The target was a sigma-24 (ECF subfamily) subunit of RNA polymerase from Odoribacter, or possibly one domain of it. Its site was largely helical, combining a hydrophobic surface that included Leu126, Tyr153, Tyr164, Ile168 and Leu172 with a polar region around Gly128, Asn129, Asn130 and Glu133.

Target sequence: MLLNNKRFELFFNTYYEPVYLFSLKYVREEPVAQDIAQNVFVRLYEKRENFYAIEKAKSFAYTTAHNLCLNHLRHSQIAQKYISQREEEEEQNCLHEITYQETLRLLSFAISQLPPQTREIIQLGLEGNNNTEIADLLHISVNTVKSMKKSAYRRLREILGKEYTLLILKLLGW

The starting design was a 71-residue minibinder, with helices 1 and 2 against the hydrophobic surface and helix 3 beside the polar region. All structures and binding outcomes here were computed, not measured.

Starting sequence: MPLKVFAAEMVVSSIESGDLDLSKPEQIFILRELMSILEKGLKDDDNSEQTKKNIREIMKDAEEALEKLEQ

Computed backbone of the complex, before any changes:
């Protein structure tokens, strides 16, 4: 049970450095990674009574670290006003977390929105075919496959909108 | 690994076309990370030779994109 101060201290001592190094891999700036790791454990402490298993606390810690890293990366591109609005939405103890399974459903939905020819090329690629194999299967040139994939990826970005970068990072294992 | 290969190709394609809403340093960061992931995939004996062929093609494109970004 991760509900008392002694058990939280043991968890902190065990997982602070791994969460810090995980964050550092994303943001590549030690002070930022320290701030992220500290914020993760403050949030975990505040919600400690919600965790009945260490695996749940670990999942929360890494998911929270990942989301804070993504917010930092977005800050390099995006005005601060979006961050203020999102903090207000999360005040009711609900952190918005994107799971790998939700990422797969979002990707599947976006692929389903592609025109049939474009969708077929993407699906063949997901089945493990390279551009040459797709070209042979569809009786088109390799350059045509590359061009159609480029168009497909642009459409997927348009469909996914602001979720696009998050989906990419999640698929890459972040 | 197939989904990671797909994501890598999507990133490289988006960087090549200028369609990614990320700063240049962020694009370099992502390219370096996906190169690391792909290199591990080449060394993983559980990946098929077909998958490894796909990885090699994407790594070549990613290296070219990284060179253009770093000048």
């Amino acid at each position: 049970m991760l509900l008392n101060n002694k058990r939280f201290e043991l968890f902190f001592n065990t997982y602070y450095e791994p969460v810090y190094l995980f964050s550092l891999k994303y943001v590549r700036e030690e002070p930022v990674a320290q701030d992220i790791a500290q914020n993760v454990f403050v949030r975990l402490y505040e919600k400690r009574e919600n965790f009945y298993a260490i695996e749940k606390a670990k999942s929360f810690a890494y998911t929270t670290a990942h989301n804070l890293c993504l917010n930092h990366l977005r800050h390099s591109q995006i005005a601060q006003k979006y961050i203020s609005q999102r903090e207000e939405e999360e005040e009711q103890n609900c952190l918005h977390e994107i799971t790998y399974q939700e990422t797969l459903r979002l990707l599947s939905f976006a692929i389903s929105q592609l025109p049939p020819q474009t969708r077929e090329i993407i699906q063949l690629g997901l089945e493990g075919n390279n551009n040459t194999e797709i070209a042979d299967l569809l009786h088109i040139s390799v350059n045509t496959v590359k061009s159609m994939k480029k168009s497909a990826y642009r459409r997927l970005r348009e469909i996914l909108g602001k979720e696009y970068t998050l989906l990419i990072l999640k698929l890459l294992g972040w | 690994m197939p989904l990671k290969v797909f994501a890598a190709e999507m990133v490289v394609s988006s960087i090549e076309s200028g369609d990614l809403d990320l700063s240049k340093p962020e694009q370099i960061f992502i390219l370096r990370e996906l190169m690391s992931i792909l290199e591990k995939g080449l060394k993983d004996d559980d990946n098929s030779e077909q998958t490894k062929k796909n990885i090699r093609e994407i790594m070549k494109d990613a290296e070219e994109a990284l060179e253009k970004l770093e000048q």

## Asparagine in place of Met10

Met10, in binder helix 1, packed against the target's Tyr153, Tyr164 and Ile168. In a word, the prediction for asparagine there was neutral. The binder shifted, and Asn10 kept all three neighbours while adding a hydrogen bond to Tyr164, which may have offset the cost of placing an amide among hydrophobic groups.

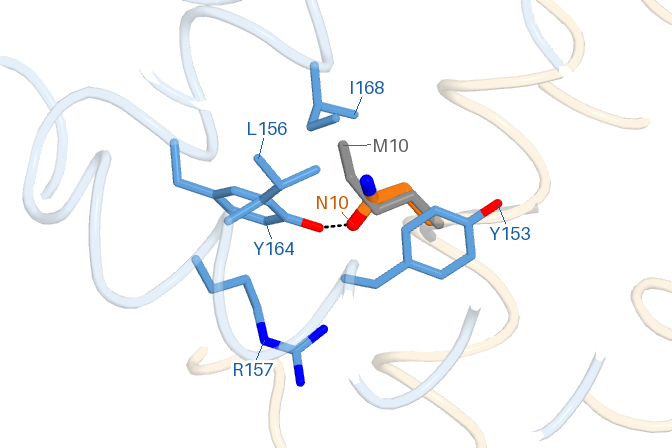
Asparagine in place of binder Met10 near Tyr153, Tyr164 and Ile168, with the old side chain gray, the new one orange and target residues blue. Dashes in these pictures mark polar contacts in a single prediction; a bond that most other predictions lack is treated as absent in the text.

## Leucine in place of Met10

The next mutant set leucine among the same three target residues. Introduced into the best design so far, it produced no net change in predicted binding. The pose moved but the partners stayed, suggesting that a similarly sized hydrophobic side chain could do methionine's job.

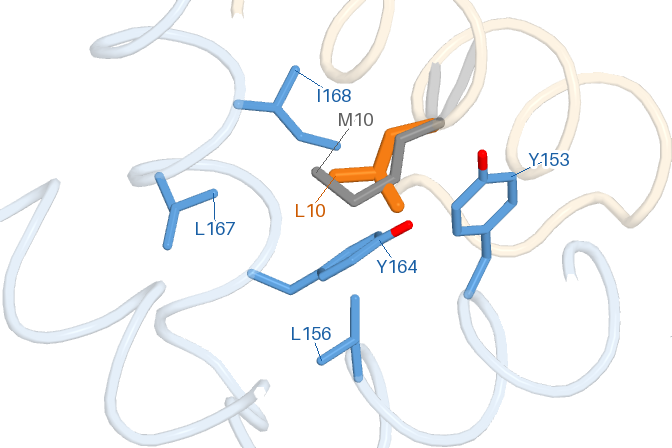
Leucine in place of binder Met10, with the target's Tyr153, Tyr164 and Ile168.

## Serine in place of Asp21

Asp21, in a binder loop, had no stable contact with the target. With serine there, the binder was predicted to bind as before. Ser21 found no lasting partner either, so the lost charge probably mattered little.

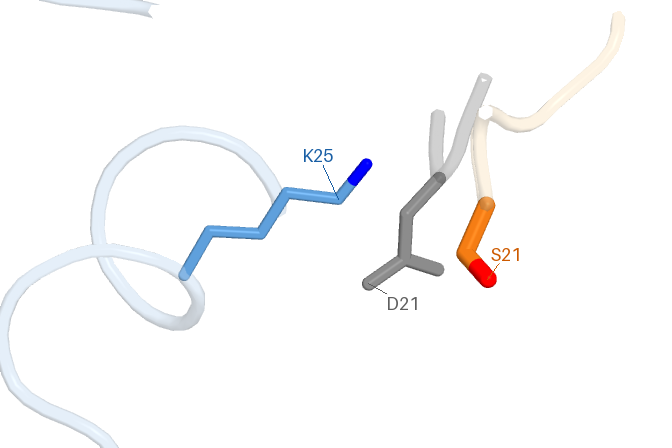
Serine in place of binder Asp21, with the target's Lys25.

## Lysine in place of Gln50

Gln50, in binder helix 3, lay against the target's Glu133 and hydrogen-bonded to it. Following the edit to lysine, the target was expected to be bound better than by the starting design, and the edit was carried forward. Lys50 packed against and hydrogen-bonded to the target's Asn129, while binder Glu57 did likewise with Asn130. A positive charge may have suited the target's nearby Glu127 and Glu133, although no salt bridge appeared.

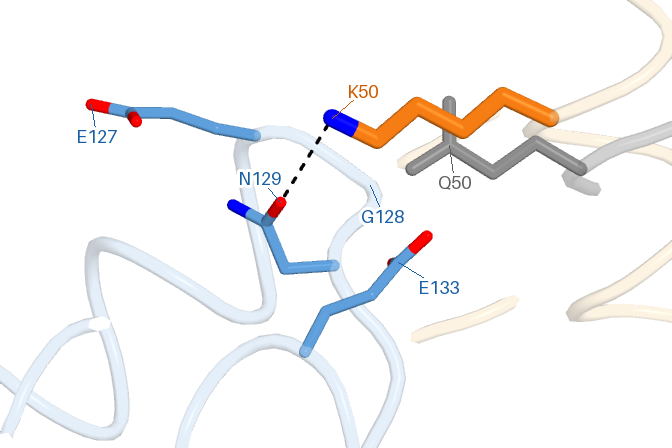
Lysine in place of binder Gln50, with the target's Glu127, Asn129 and Glu133.

## Arginine in place of Lys53

Lys53, a turn further along binder helix 3, only grazed the target's Asn130. Arginine was predicted to benefit binding relative to the best design so far, and was kept. In a shifted pose, Arg53 packed on Asn130 and formed a salt bridge with the target's Glu133. Since the charge was unchanged, arginine's reach and broad guanidinium group were the likely advantage, apparently outweighing Lys50's lost contacts with Asn129 and binder Asn54's lost packing on Asn130.

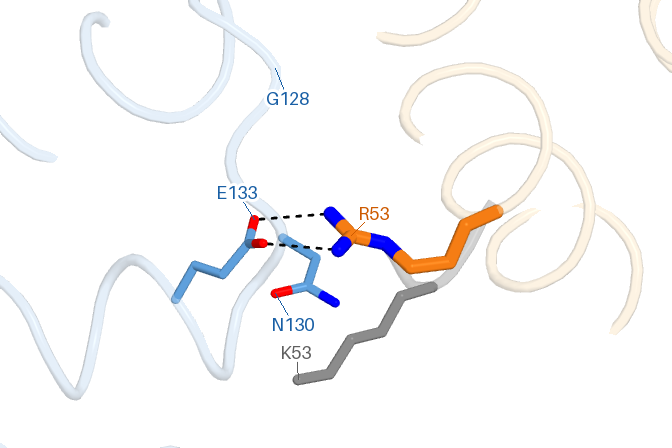
Arginine in place of binder Lys53, with the target's Asn130 and Glu133.

## Tyrosine in place of Phe29

Phe29, in binder helix 2, brushed the target's Trp174. Engineered into the best design so far, tyrosine preserved predicted binding. The pose shifted and Tyr29 settled against Trp174, but the closer aromatic contact brought no evident gain.

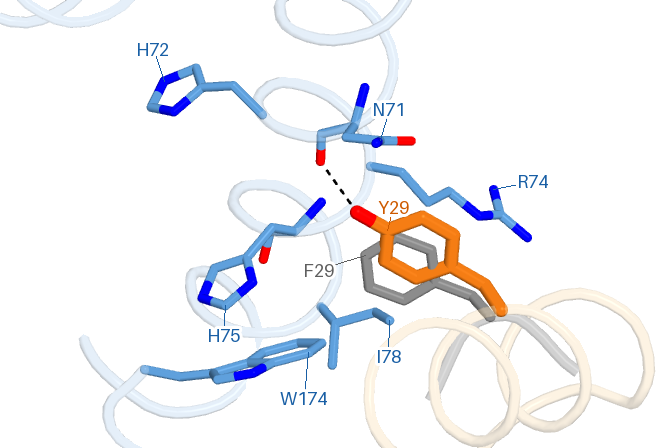
Tyrosine in place of binder Phe29, with the target's His75, Ile78 and Trp174.

## Valine in place of Lys4

Lys4, early in binder helix 1, rested on the target's Leu172. The computed verdict on valine was, in a word, neutral. The shorter Val4 only skimmed the target's Leu171. Binder Glu9 also stopped packing on Lys149, and binder Asp19 lost its salt bridge to Arg154, suggesting that these contacts were dispensable.

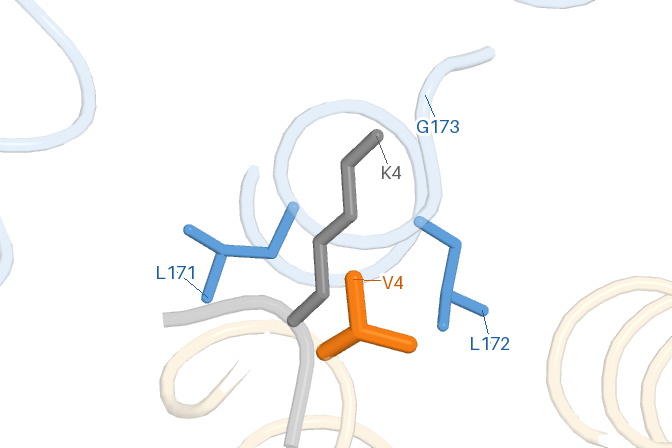
Valine in place of binder Lys4, with the target's Leu171 and Leu172.

## Threonine in place of Phe29

This edit removed the binder ring that brushed the target's Trp174. Threonine produced no net change in modelled binding. The binder moved, leaving Thr29 in faint contact with the target's Tyr26. Together with the tyrosine mutant, this implied that position 29 contributed little.

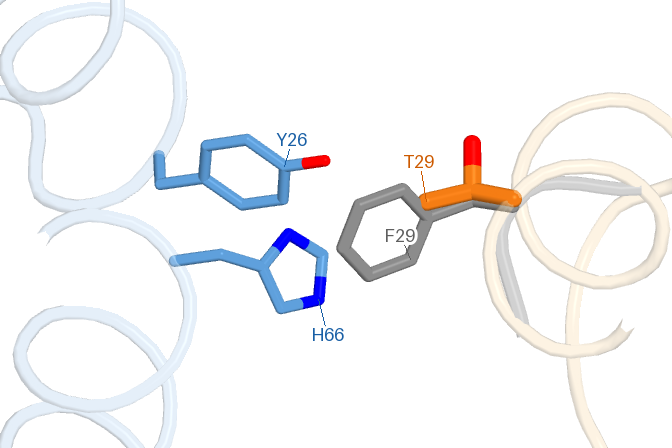
Threonine in place of binder Phe29, with the target's Tyr26 and His66.

## Tyrosine in place of Met10

In the best design so far, binder Met10 lay against the target's Tyr153 and Tyr164. With tyrosine there, the binder was predicted to bind far more loosely. Tyr10 touched the target's Tyr153, Leu156, Arg157, Thr165 and Ile168, but the pose shifted. Binder Ser14 and Leu20 both lost Tyr164, and Arg53 came off Asn130, though Leu3 gained Leu104 and Lys50 regained Asn129. The ring was probably too bulky to fit without unseating its neighbours.

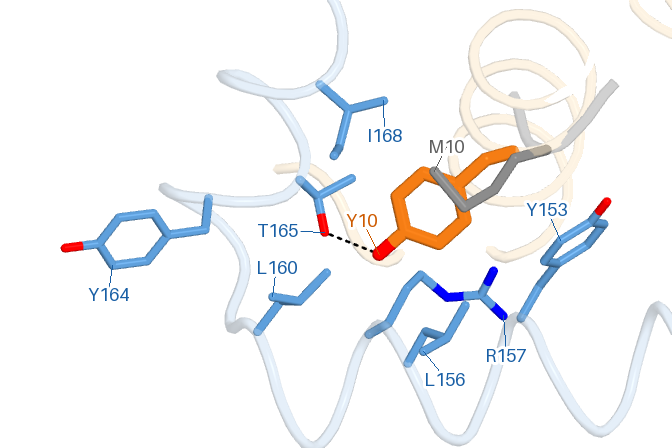
Tyrosine in place of binder Met10, with the target's Tyr153, Leu156, Arg157, Tyr164 and Ile168.

## Arginine in place of Asn54

Asn54, in binder helix 3, hydrogen-bonded to the backbone of the target's Gly128. Following the edit to arginine, the target was expected to be bound worse than by the best design so far. Arg54 reached the backbone of the target's Gly125 instead, bringing its positive charge close to Lys149. The pose shifted and binder Arg53 left Asn130, while Leu3 picked up Leu104 and Lys50 returned to Asn129. Charge repulsion and excess length were plausible causes of the decline.

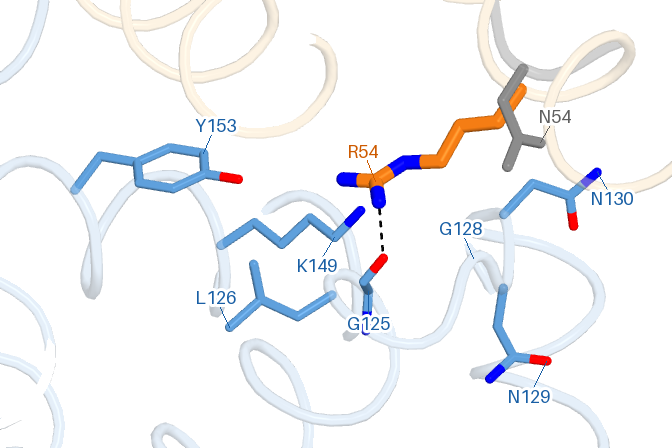
Arginine in place of binder Asn54, with the target's Gly125, Gly128 and Lys149.

## Threonine in place of Lys50

Binder Lys50 packed on the target's Gly128 at this stage. Threonine was predicted to be detrimental relative to the best design so far. Thr50 made only glancing contact with the target's Asn130 and Glu133. Along binder helix 3, Arg53 lost its packing on Asn130, and Asn54 and Glu57 lost their hydrogen bonds to Gly128 and Asn130. As the comparison with glutamine also suggested, a long, positive side chain seemed to help seat this helix.

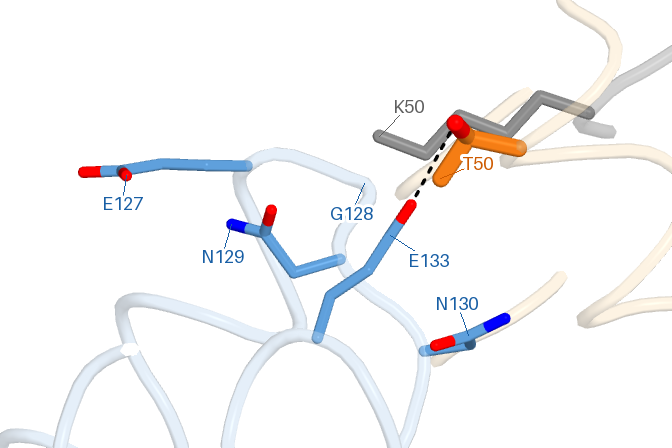
Threonine in place of binder Lys50, with the target's Gly128, Asn130 and Glu133.

## Alanine in place of Ser13

Ser13, in binder helix 1, sat against the target's Tyr153. Alanine left predicted binding intact. Ala13 kept that contact, so the hydroxyl appeared unnecessary, and binder Leu34 lost touch with the target's Leu172 at no evident cost.

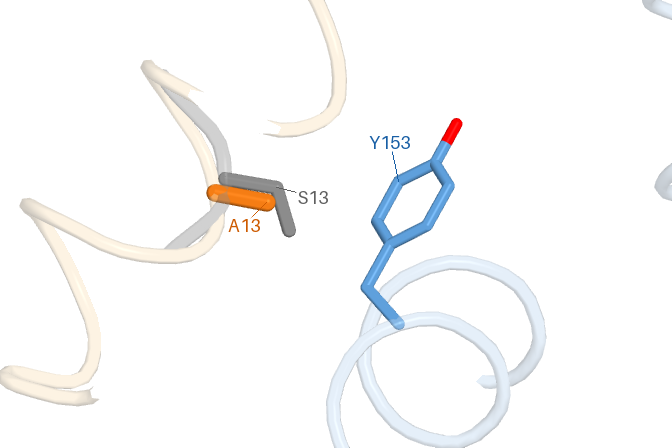
Alanine in place of binder Ser13, with the target's Tyr153.

## Lysine in place of Met10

This mutant put a charge where binder Met10 met the target's Tyr153 and Tyr164. The prediction, summed up, was far worse. No reliable pose emerged, so contacts could not be assigned. Burying a charge near the target's Arg157 was a likely difficulty, given that uncharged asparagine and leucine had been tolerated.

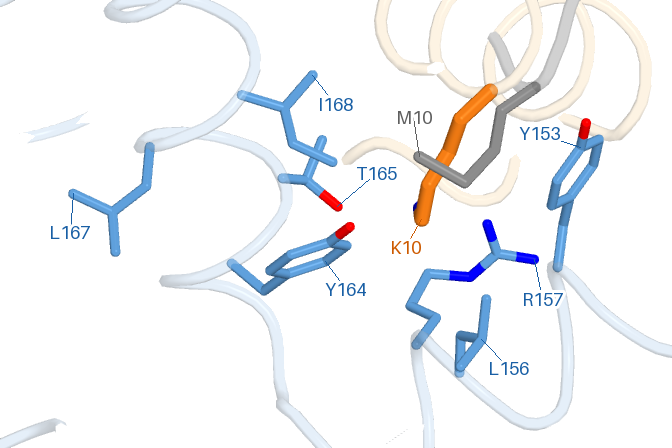
Lysine in place of binder Met10, with the target's Tyr153, Arg157, Tyr164 and Ile168.

## Leucine in place of Ile30

Ile30, in binder helix 2, had begun against the target's Leu169 and by now lay on Trp174. Introduced into the best design so far, leucine produced a gain in predicted binding and was carried forward. Leu30 also lay on Trp174, the pose shifted, and binder Glu9 stopped packing on the target's Lys149. The contacts did not explain the gain, though leucine's shape or greater helix propensity may have helped.

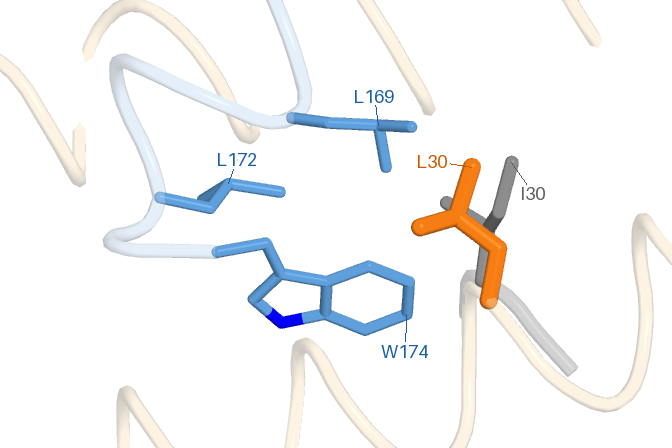
Leucine in place of binder Ile30, with the target's Leu169, Leu172 and Trp174.

## Tyrosine in place of Leu3

Leu3, near the start of binder helix 1, touched the target's Tyr100. After the edit to tyrosine, the binder was expected to bind as before. Tyr3 spread across the target's Leu104, Leu107, Leu126 and Leu171, while binder Lys50 came off Gly128. There seemed to be room for a ring, but no net reward for filling it.

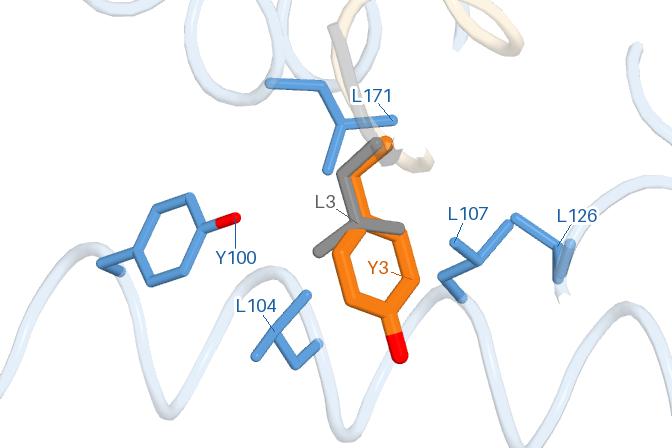
Tyrosine in place of binder Leu3, with the target's Tyr100, Leu104, Leu107, Leu126 and Leu171.

## Methionine in place of Pro2

Pro2, at the tip of binder helix 1, scarcely reached the target's Leu126. With methionine, the target was predicted to be bound about as well as by the best design so far. Met2 packed on the target's Gly128, binder Arg53 hydrogen-bonded to that glycine's backbone, and binder Asp19 packed on Arg157. These additions apparently counted for little.

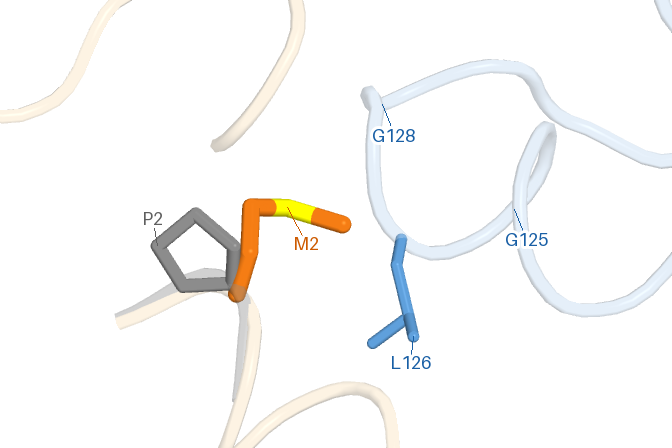
Methionine in place of binder Pro2, with the target's Gly125, Leu126 and Gly128.

## Threonine in place of Leu22

Leu22, in a binder loop, lightly touched the target's Thr165. Threonine was computed to be neutral for binding. Thr22 grazed the target's Lys25 and Thr165 in a shifted pose. On the binder, Asp21's backbone and Glu26 gained hydrogen bonds to those two residues respectively, and Met10 reached Leu156, but Ser14 lost Tyr164, Leu30 lost Trp174 and Lys50 lost Gly128. The gains and losses may have cancelled.

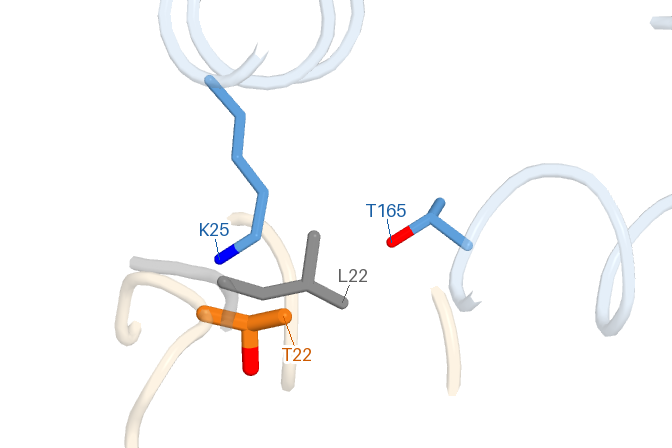
Threonine in place of binder Leu22, with the target's Lys25 and Thr165.

## What the predictions favored

The best design overall carried lysine in place of Gln50, arginine in place of Lys53 and leucine in place of Ile30. It was predicted to bind far better than the start, with a confidently modelled interface.

Final sequence: MPLKVFAAEMVVSSIESGDLDLSKPEQIFLLRELMSILEKGLKDDDNSEKTKRNIREIMKDAEEALEKLEQ

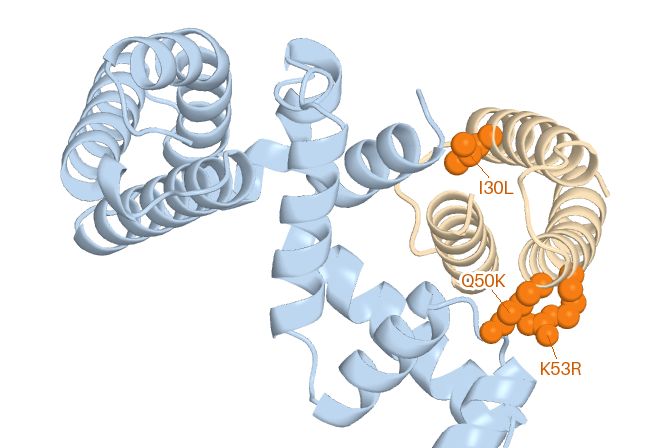
The final complex, with the target pale blue, the binder pale orange and the side chains that differ from the start as orange spheres.

On the hydrophobic surface, the predictions favored a medium-sized, uncharged side chain at binder position 10, against the target's Tyr153, Tyr164 and Ile168, and leucine over isoleucine at position 30, against Trp174. Binder Phe6, Ala7, Val11, Leu34 and Ile37 supplied further packing, and Glu9 and Asp19 paired with the target's Lys149 and Arg154, though none of these was edited. Binder positions 2, 3, 4, 13, 21, 22 and 29 tolerated the edits tried without gaining from them.

Along the target's polar region from Gly128 to Glu133, the predictions favored long, positive side chains on binder helix 3, with lysine at position 50 and arginine at 53. They favored keeping the compact Asn54 at the backbone of Gly128, alongside the unedited Glu57 at Asn130. They argued against a bulky ring or positive charge at position 10, a short side chain such as threonine at 50, and arginine at 54, where it approached the target's Lys149.